Researcher: The target is a bacterial glutaredoxin domain-containing protein: MPKVKRYLIYSTPACVYCRLLKQWLGKSGIAFEEVNVAADPIRGQEMIQRTGQMGVPVSIITFADGREEIVLGFNQAQLKDLLGLGT

The starting nanobody, numbered sequentially rather than by an antibody scheme, is: EVQLVESGGGVVQPGRSLRLSCAASGFTISNYAMHWVRQAPGKGLEWIGNIDSDGTTAYNPSLKSLVTISRDDSTNTLYLQMNSLRAEDTAIYYCAKVEITEATPGSEIVIFYWGKGTLVTVSS

This is the structural model for those sequences.
Amino acid sequence: MPKVKRYLIYSTPACVYCRLLKQWLGKSGIAFEEVNVAADPIRGQEMIQRTGQMGVPVSIITFADGREEIVLGFNQAQLKDLLGLGT
Amino acid sequence: EVQLVESGGGVVQPGRSLRLSCAASGFTISNYAMHWVRQAPGKGLEWIGNIDSDGTTAYNPSLKSLVTISRDDSTNTLYLQMNSLRAEDTAIYYCAKVEITEATPGSEIVIFYWGKGTLVTVSS
Repeated sequence: MPKVKRYLIYSTPACVYCRLLKQWLGKSGIAFEEVNVAADPIRGQEMIQRTGQMGVPVSIITFADGREEIVLGFNQAQLKDLLGLGT
Repeated sequence: EVQLVESGGGVVQPGRSLRLSCAASGFTISNYAMHWVRQAPGKGLEWIGNIDSDGTTAYNPSLKSLVTISRDDSTNTLYLQMNSLRAEDTAIYYCAKVEITEATPGSEIVIFYWGKGTLVTVSS
């Protein structure tokens, strides 16, 4: 499994699924960076332009081999598959 | 229809001051966080600061001593005061509205409205 180089979350403070995603990543031992798009219109517009999504959470995962994956929402099944995590 | 129209740009000498305006229509400006952002020629976007609905301001630390954000609720207008202008302050200046809506329970969407910008050129 390729190693995660960077995990970026676009989020807002009141977003419940953003909080659940961060909790899940913490339990899974995955370090992440967070951008509060409610306070940062530049990074918020970046999220929309890169992904076509206005809804949070949005994850941008960069792997050591340079591959980039975008995960919309809190999709545990997709994340487990991408990150090589067991059930 | 949400519209943001910046004005007050132009050519100005170094060391002078300039006040930019952002006229808002289609919404009440005091109900939202409003931002100023700029883009110098050949550079990326740079956040200047914001004013929140309660009137609280926050600024880019590198610009804090040079800029002041205010609004006039009676004219629905956002302002950016810039002092001691330098050549590196040459940029297109944009105002922005951030709208946050709960699309489904526990999920939020963000919508950004941008003006078309006003050009400030600082030149002797």

How does it sit?

Modeller: All structures and binding effects here are computed, not measured. In the binder's CDR3, Gly106 makes backbone hydrogen bonds with target Val16 and Tyr17, Glu108 with target Val56, and Val110 with target Met54. Glu108 also hydrogen-bonds to target Thr12. Binder His35, Phe112 and several framework residues cover the target helix running from Pro41 to Ile48.

Researcher: Would Glu108Leu+Phe112Trp make a stronger or weaker binder?

Modeller: Far weaker, by prediction. No reliable pose emerges. Leucine cannot keep the hydrogen bond to target Thr12, and tryptophan may crowd the helix, so either could be responsible.

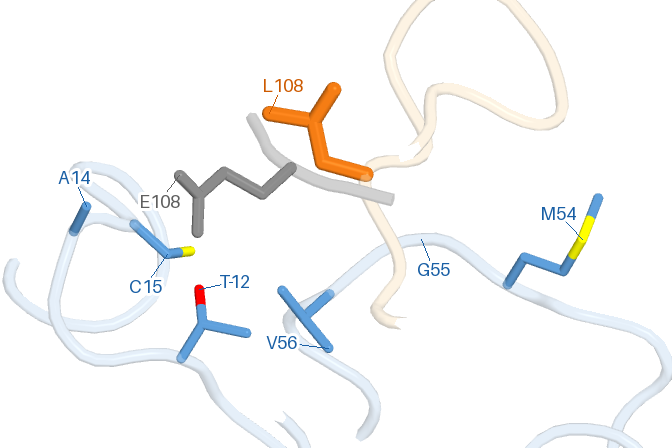
Glu108Leu is overlaid on the earlier pose, with the old side chain gray, the new one orange, and target residues including Thr12 and Val56 blue. In every panel, a dashed line is a polar contact in that particular model; the text follows the consensus of the predictions, so the two can differ.

Researcher: How does Glu108Thr+Ile109His+Phe112Met affect binding?

Modeller: Predicted strength falls sharply, and the mutant cannot be placed with confidence. Side chains touching target Thr12, Met54 and Pro41 all change together, so the cause is unresolved.

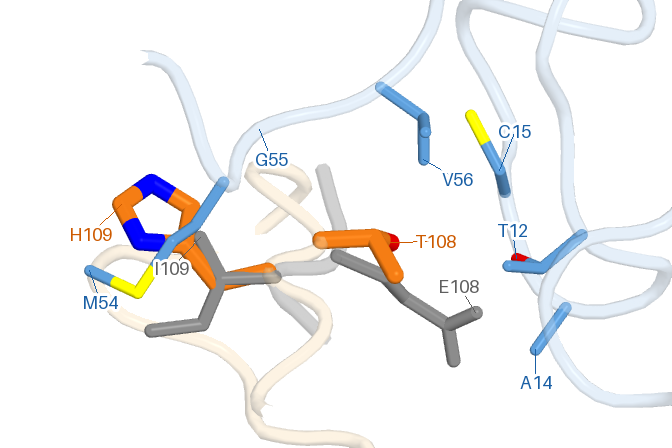
Glu108Thr+Ile109His is shown with target Thr12, Met54 and Gly55.

Researcher: Can I order Ser107Thr+Phe112Tyr without losing binding?

Modeller: Yes, binding is expected to improve, and this becomes the template for the next mutations. Thr107 rests against target Tyr17, which serine only grazed. Tyr112 keeps the ring's helix contacts, adds target Gln45 and hydrogen-bonds to the backbone of target Val37. Its hydroxyl plausibly anchors the ring, though either mutation may contribute.

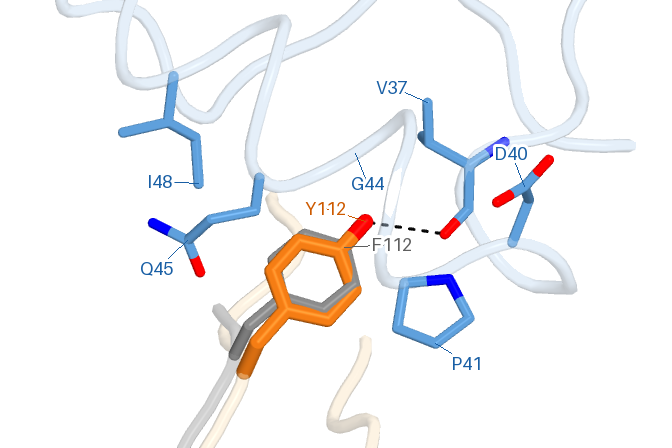
Phe112Tyr is shown with target Val37, Pro41, Gln45 and Ile48.

Researcher: Does His35Ser+Glu108Ser strengthen or weaken the complex?

Modeller: It weakens the modelled complex. Binder Ser35 and Trp47 gain hydrogen bonds to the backbone of target Ala39, but Ser108 loses target Thr12 and Ala14. The bonds from binder Gly106 to target Val16 and binder Trp114 to target Gln45 also disappear. The losses seem to outweigh the gains.

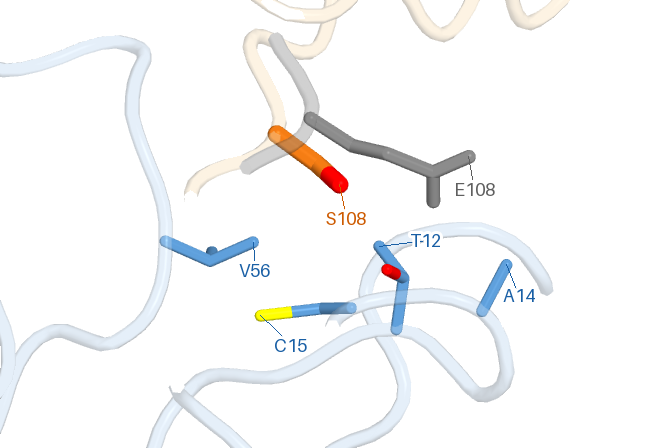
Glu108Ser is shown with target Thr12, Ala14 and Val56.

Researcher: Should I prioritize His35Ile+Pro105Ile+Thr107Val?

Modeller: No, predicted binding falls steeply. In the template, His35 meets target Pro41, while Thr107 and, faintly, Pro105 touch target Tyr17. The mutant has no dependable pose to show which change matters.

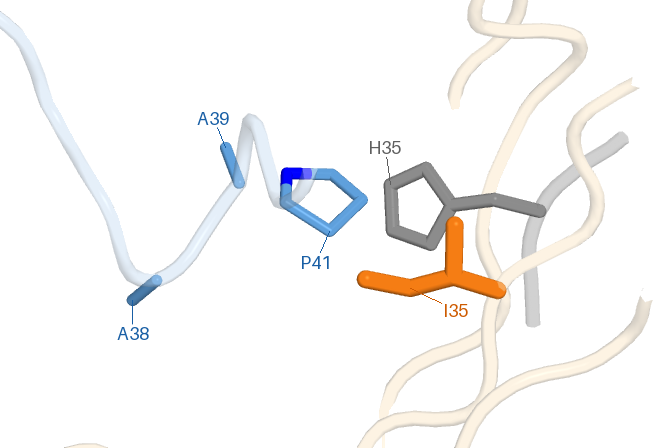
His35Ile is shown with target Ala38, Ala39 and Pro41.

Researcher: Does Thr107Met+Glu108Leu+Val110Ser lose affinity?

Modeller: Yes, a large loss is predicted, and the pose is uncertain. Leucine again removes the polar group facing target Thr12, and serine probably gives up valine's hydrophobic contact with target Val37.

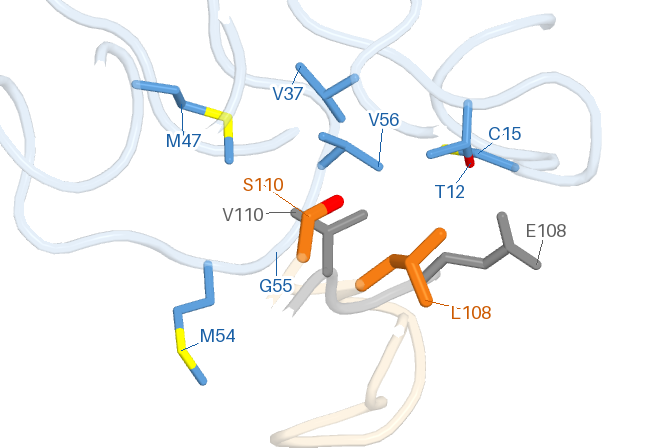
Glu108Leu+Val110Ser is overlaid on the earlier pose beside target Thr12, Val37 and Met54.

Researcher: Would you call Gly106Glu+Tyr112Phe stronger or weaker?

Modeller: Weaker, as modelled. Glu106 keeps the backbone bonds to target Val16 and Tyr17 and adds packing against both. Phe112 loses the hydrogen bond to target Val37, which fits a useful role for the hydroxyl, although the new charge could also cost something.

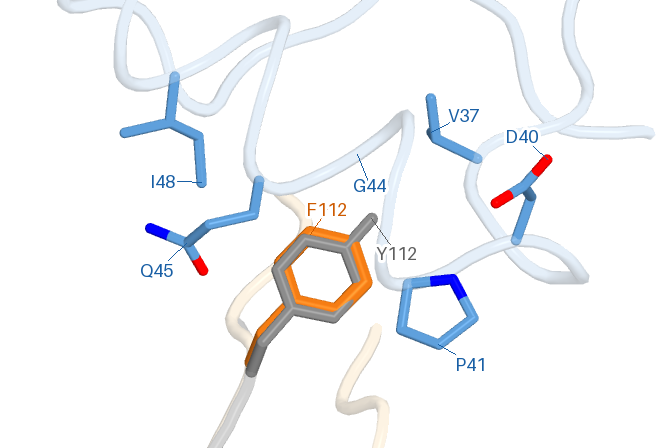
Tyr112Phe is shown with target Val37, Pro41 and Gln45.

Researcher: What is the impact of Ile100Met+Glu108Asp?

Modeller: Computed binding strength decreases. Met100 keeps target Ala38 and also reaches Thr12. Asp108 still bonds to target Thr12 and Val56 but leaves Ala14, suggesting that glutamate's length matters along with its acidic group.

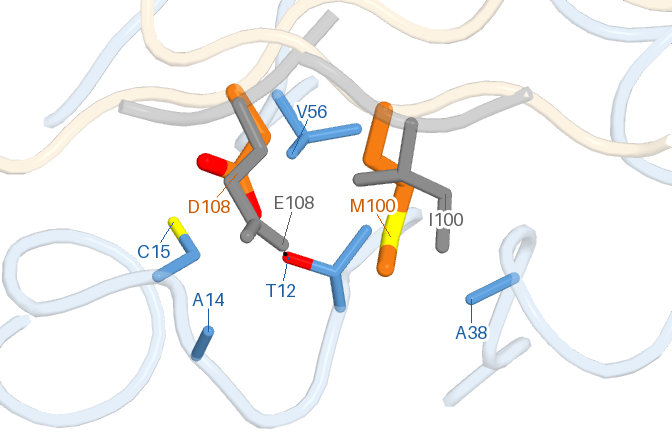
Ile100Met+Glu108Asp is shown with target Thr12, Ala14 and Ala38.

Researcher: Is His35Thr+Val98Ile+Val110Ile safe to order?

Modeller: No, binding is expected to drop greatly, with no trustworthy pose. Template Val98 lies against target Ala38 and Pro41, and Val110 against target Val37. These sites may lack room for isoleucine, but replacing His35 could equally be the cause.

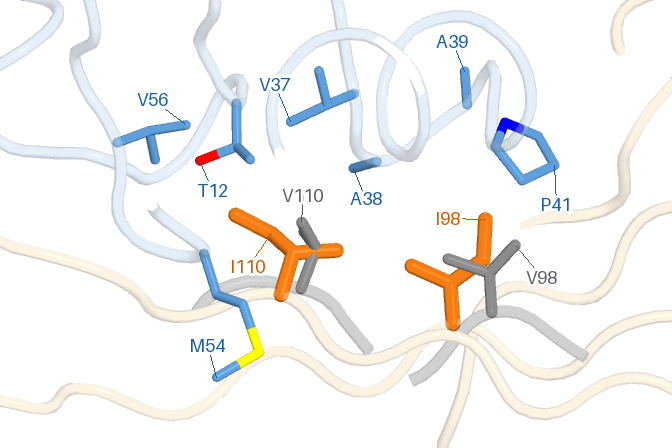
Val98Ile+Val110Ile is shown with target Val37, Ala38, Pro41 and Met54.

Researcher: Does Gly106Ile+Ile109Phe tighten or loosen the complex?

Modeller: It is predicted to loosen it severely, leaving the pose unresolved. Template Ile109 touches target Met54, and Gly106 bonds to the backbone of target Val16 and Tyr17. Isoleucine branches close to the backbone and might disturb that geometry.

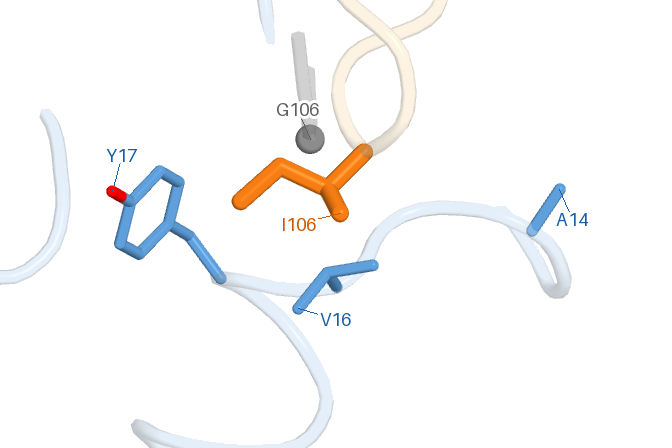
Gly106Ile is overlaid on the earlier pose beside target Ala14, Val16 and Tyr17.

Researcher: Does Asn31Asp+Glu102Pro+Ile111Tyr deserve priority?

Modeller: Yes, predicted binding rises, and all three mutations join the template. Ile111 had no lasting contact, whereas Tyr111 lies against target Met54, and aromatic rings pair well with methionine. Binder positions 31 and 102 make no steady contact before or after, though proline could help by stiffening the loop.

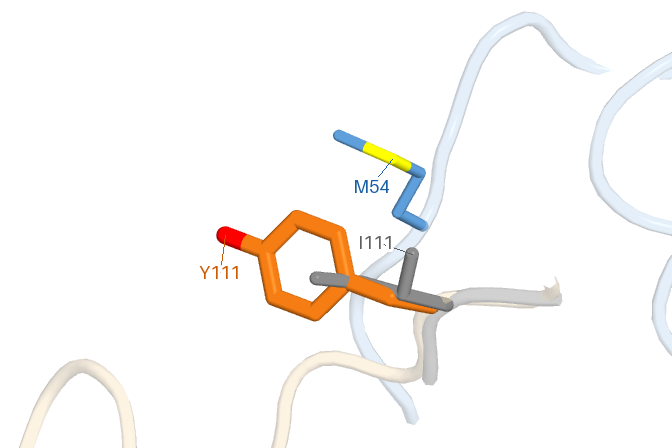
Ile111Tyr is shown with target Met54.

Researcher: Does Pro105Leu+Gly106Met+Ile109Phe cost affinity?

Modeller: No, predicted affinity is about the same, so the template stays. Leu105 brushes target Val16 instead of Tyr17. Met106 keeps its backbone bonds and leans on both residues, and Phe109 adds target Gly55, while binder His35 loses target Ala39. Tolerance of Phe109 here points to Ile106 as the earlier problem, although the backgrounds differ.

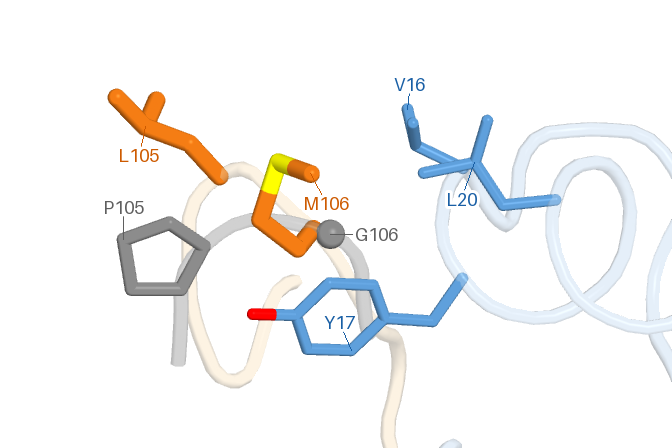
Pro105Leu+Gly106Met is shown with target Val16, Tyr17 and Leu20.

Researcher: With His35Trp+Ile109Trp, is the binder stronger or weaker?

Modeller: Much weaker in the prediction. Like the residues they replace, Trp35 touches target Ala39 and Pro41, and Trp109 touches target Met54. The contacts do not explain the drop.

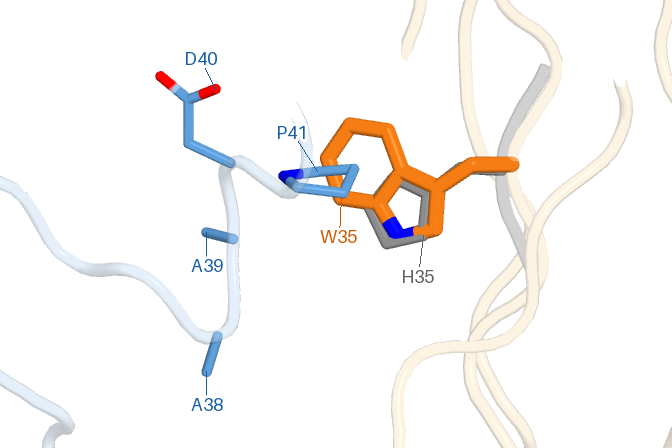
His35Trp is shown with target Ala39, Asp40 and Pro41.

Researcher: What does Ile100Leu+Glu108Leu do to binding?

Modeller: Modelled strength decreases greatly. Leu100 still meets target Ala38, and Leu108 retains target Ala14, Cys15 and the Val56 backbone bond. However, the hydrogen bond to target Thr12 is gone, and binder Val98 leaves target Pro41. Packing alone seems a poor substitute for glutamate's polar tip.

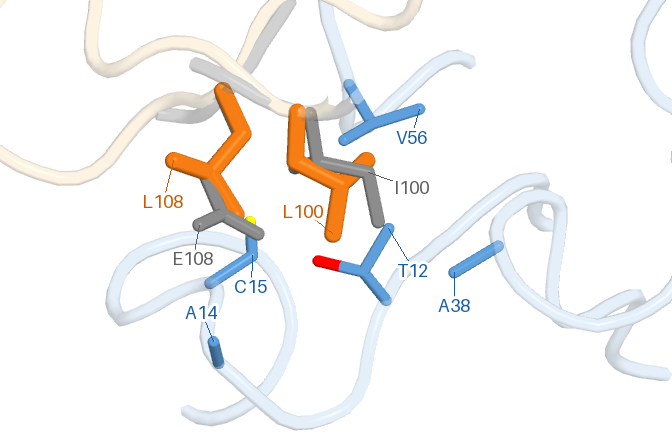
Ile100Leu+Glu108Leu is shown with target Thr12, Ala14, Cys15 and Ala38.

Researcher: Can I order Ala103Gly+Pro105Phe and expect to keep binding?

Modeller: Yes, predicted binding improves, and this becomes the template. Phe105 settles against target Tyr17, which proline hardly reached. Contact between the rings is a plausible reason. Binder position 103 has no steady contact either way, but glycine might help the loop adjust.

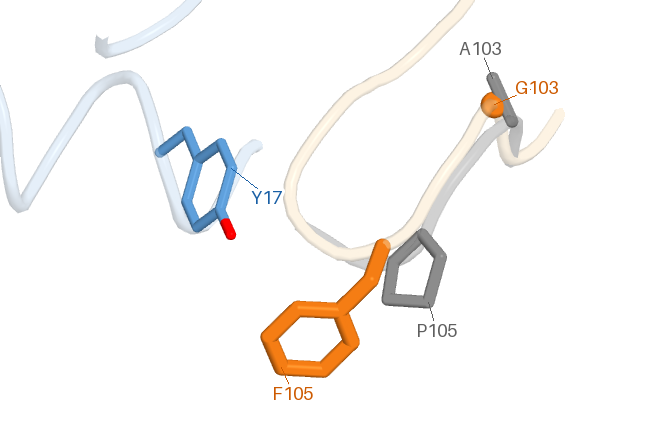
Ala103Gly+Pro105Phe is shown with target Tyr17.

Researcher: Does the Gly106Asp+Tyr111Asn mutant lose affinity?

Modeller: Yes, computed affinity falls. Asp106 keeps its backbone bonds and adds packing with target Val16, while Asn111 still touches target Met54. Binder Thr107 gains target Tyr17 and Val56, but binder Val98 loses target Ala38. Asparagine may cover methionine less well than a ring does, or the added charge may be unfavorable.

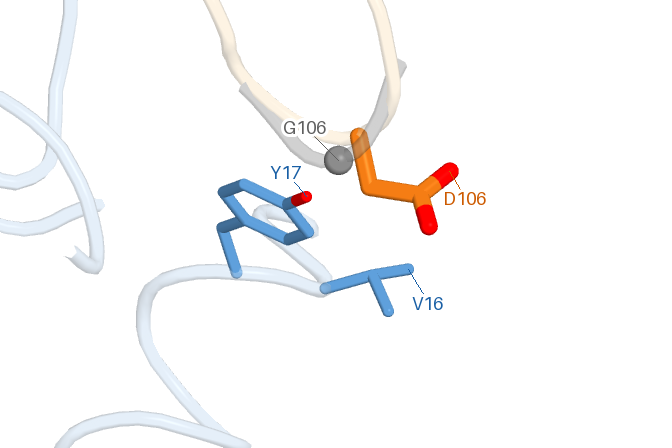
Gly106Asp is shown with target Val16 and Tyr17.

Researcher: Which design ranks highest overall?

Modeller: The one carrying Asn31Asp+Glu102Pro+Ala103Gly+Pro105Phe+Ser107Thr+Ile111Tyr+Phe112Tyr. It has a confidently modelled interface and is predicted to bind far better than the start: EVQLVESGGGVVQPGRSLRLSCAASGFTISDYAMHWVRQAPGKGLEWIGNIDSDGTTAYNPSLKSLVTISRDDSTNTLYLQMNSLRAEDTAIYYCAKVEITPGTFGTEIVYYYWGKGTLVTVSS

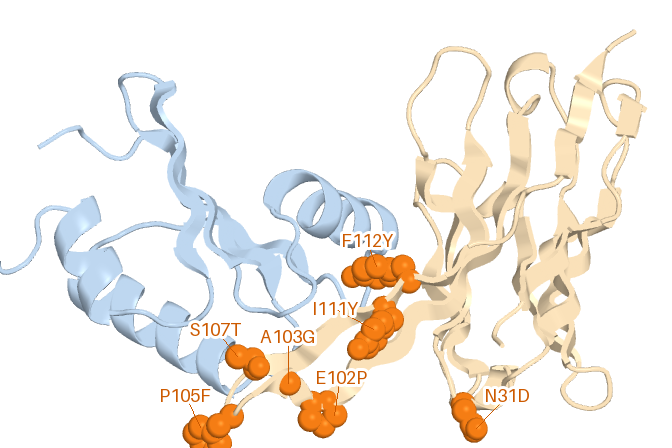
The final complex is shown with the target pale blue, the binder pale orange and the side chains that differ from the start as orange spheres.

Researcher: What does this target want from a binder?

Modeller: The predictions favor a CDR3 whose backbone bonds to the target at binder positions 106, 108 and 110, with Glu108 reaching target Thr12. Around these they favor aromatic rings: Phe105 against target Tyr17, Tyr111 against target Met54, and Tyr112 on the helix, bonding to the backbone of target Val37. Binder His35, Val98, Ile100 and Val110 supply close packing, while framework Val37, Leu45 and Trp114 cover the helix.

They disfavor shortening binder Glu108 or making it hydrophobic, replacing His35 or Val110, and putting isoleucine or an acid at 106. Every mutant combines mutations, so these preferences for single positions remain inferences.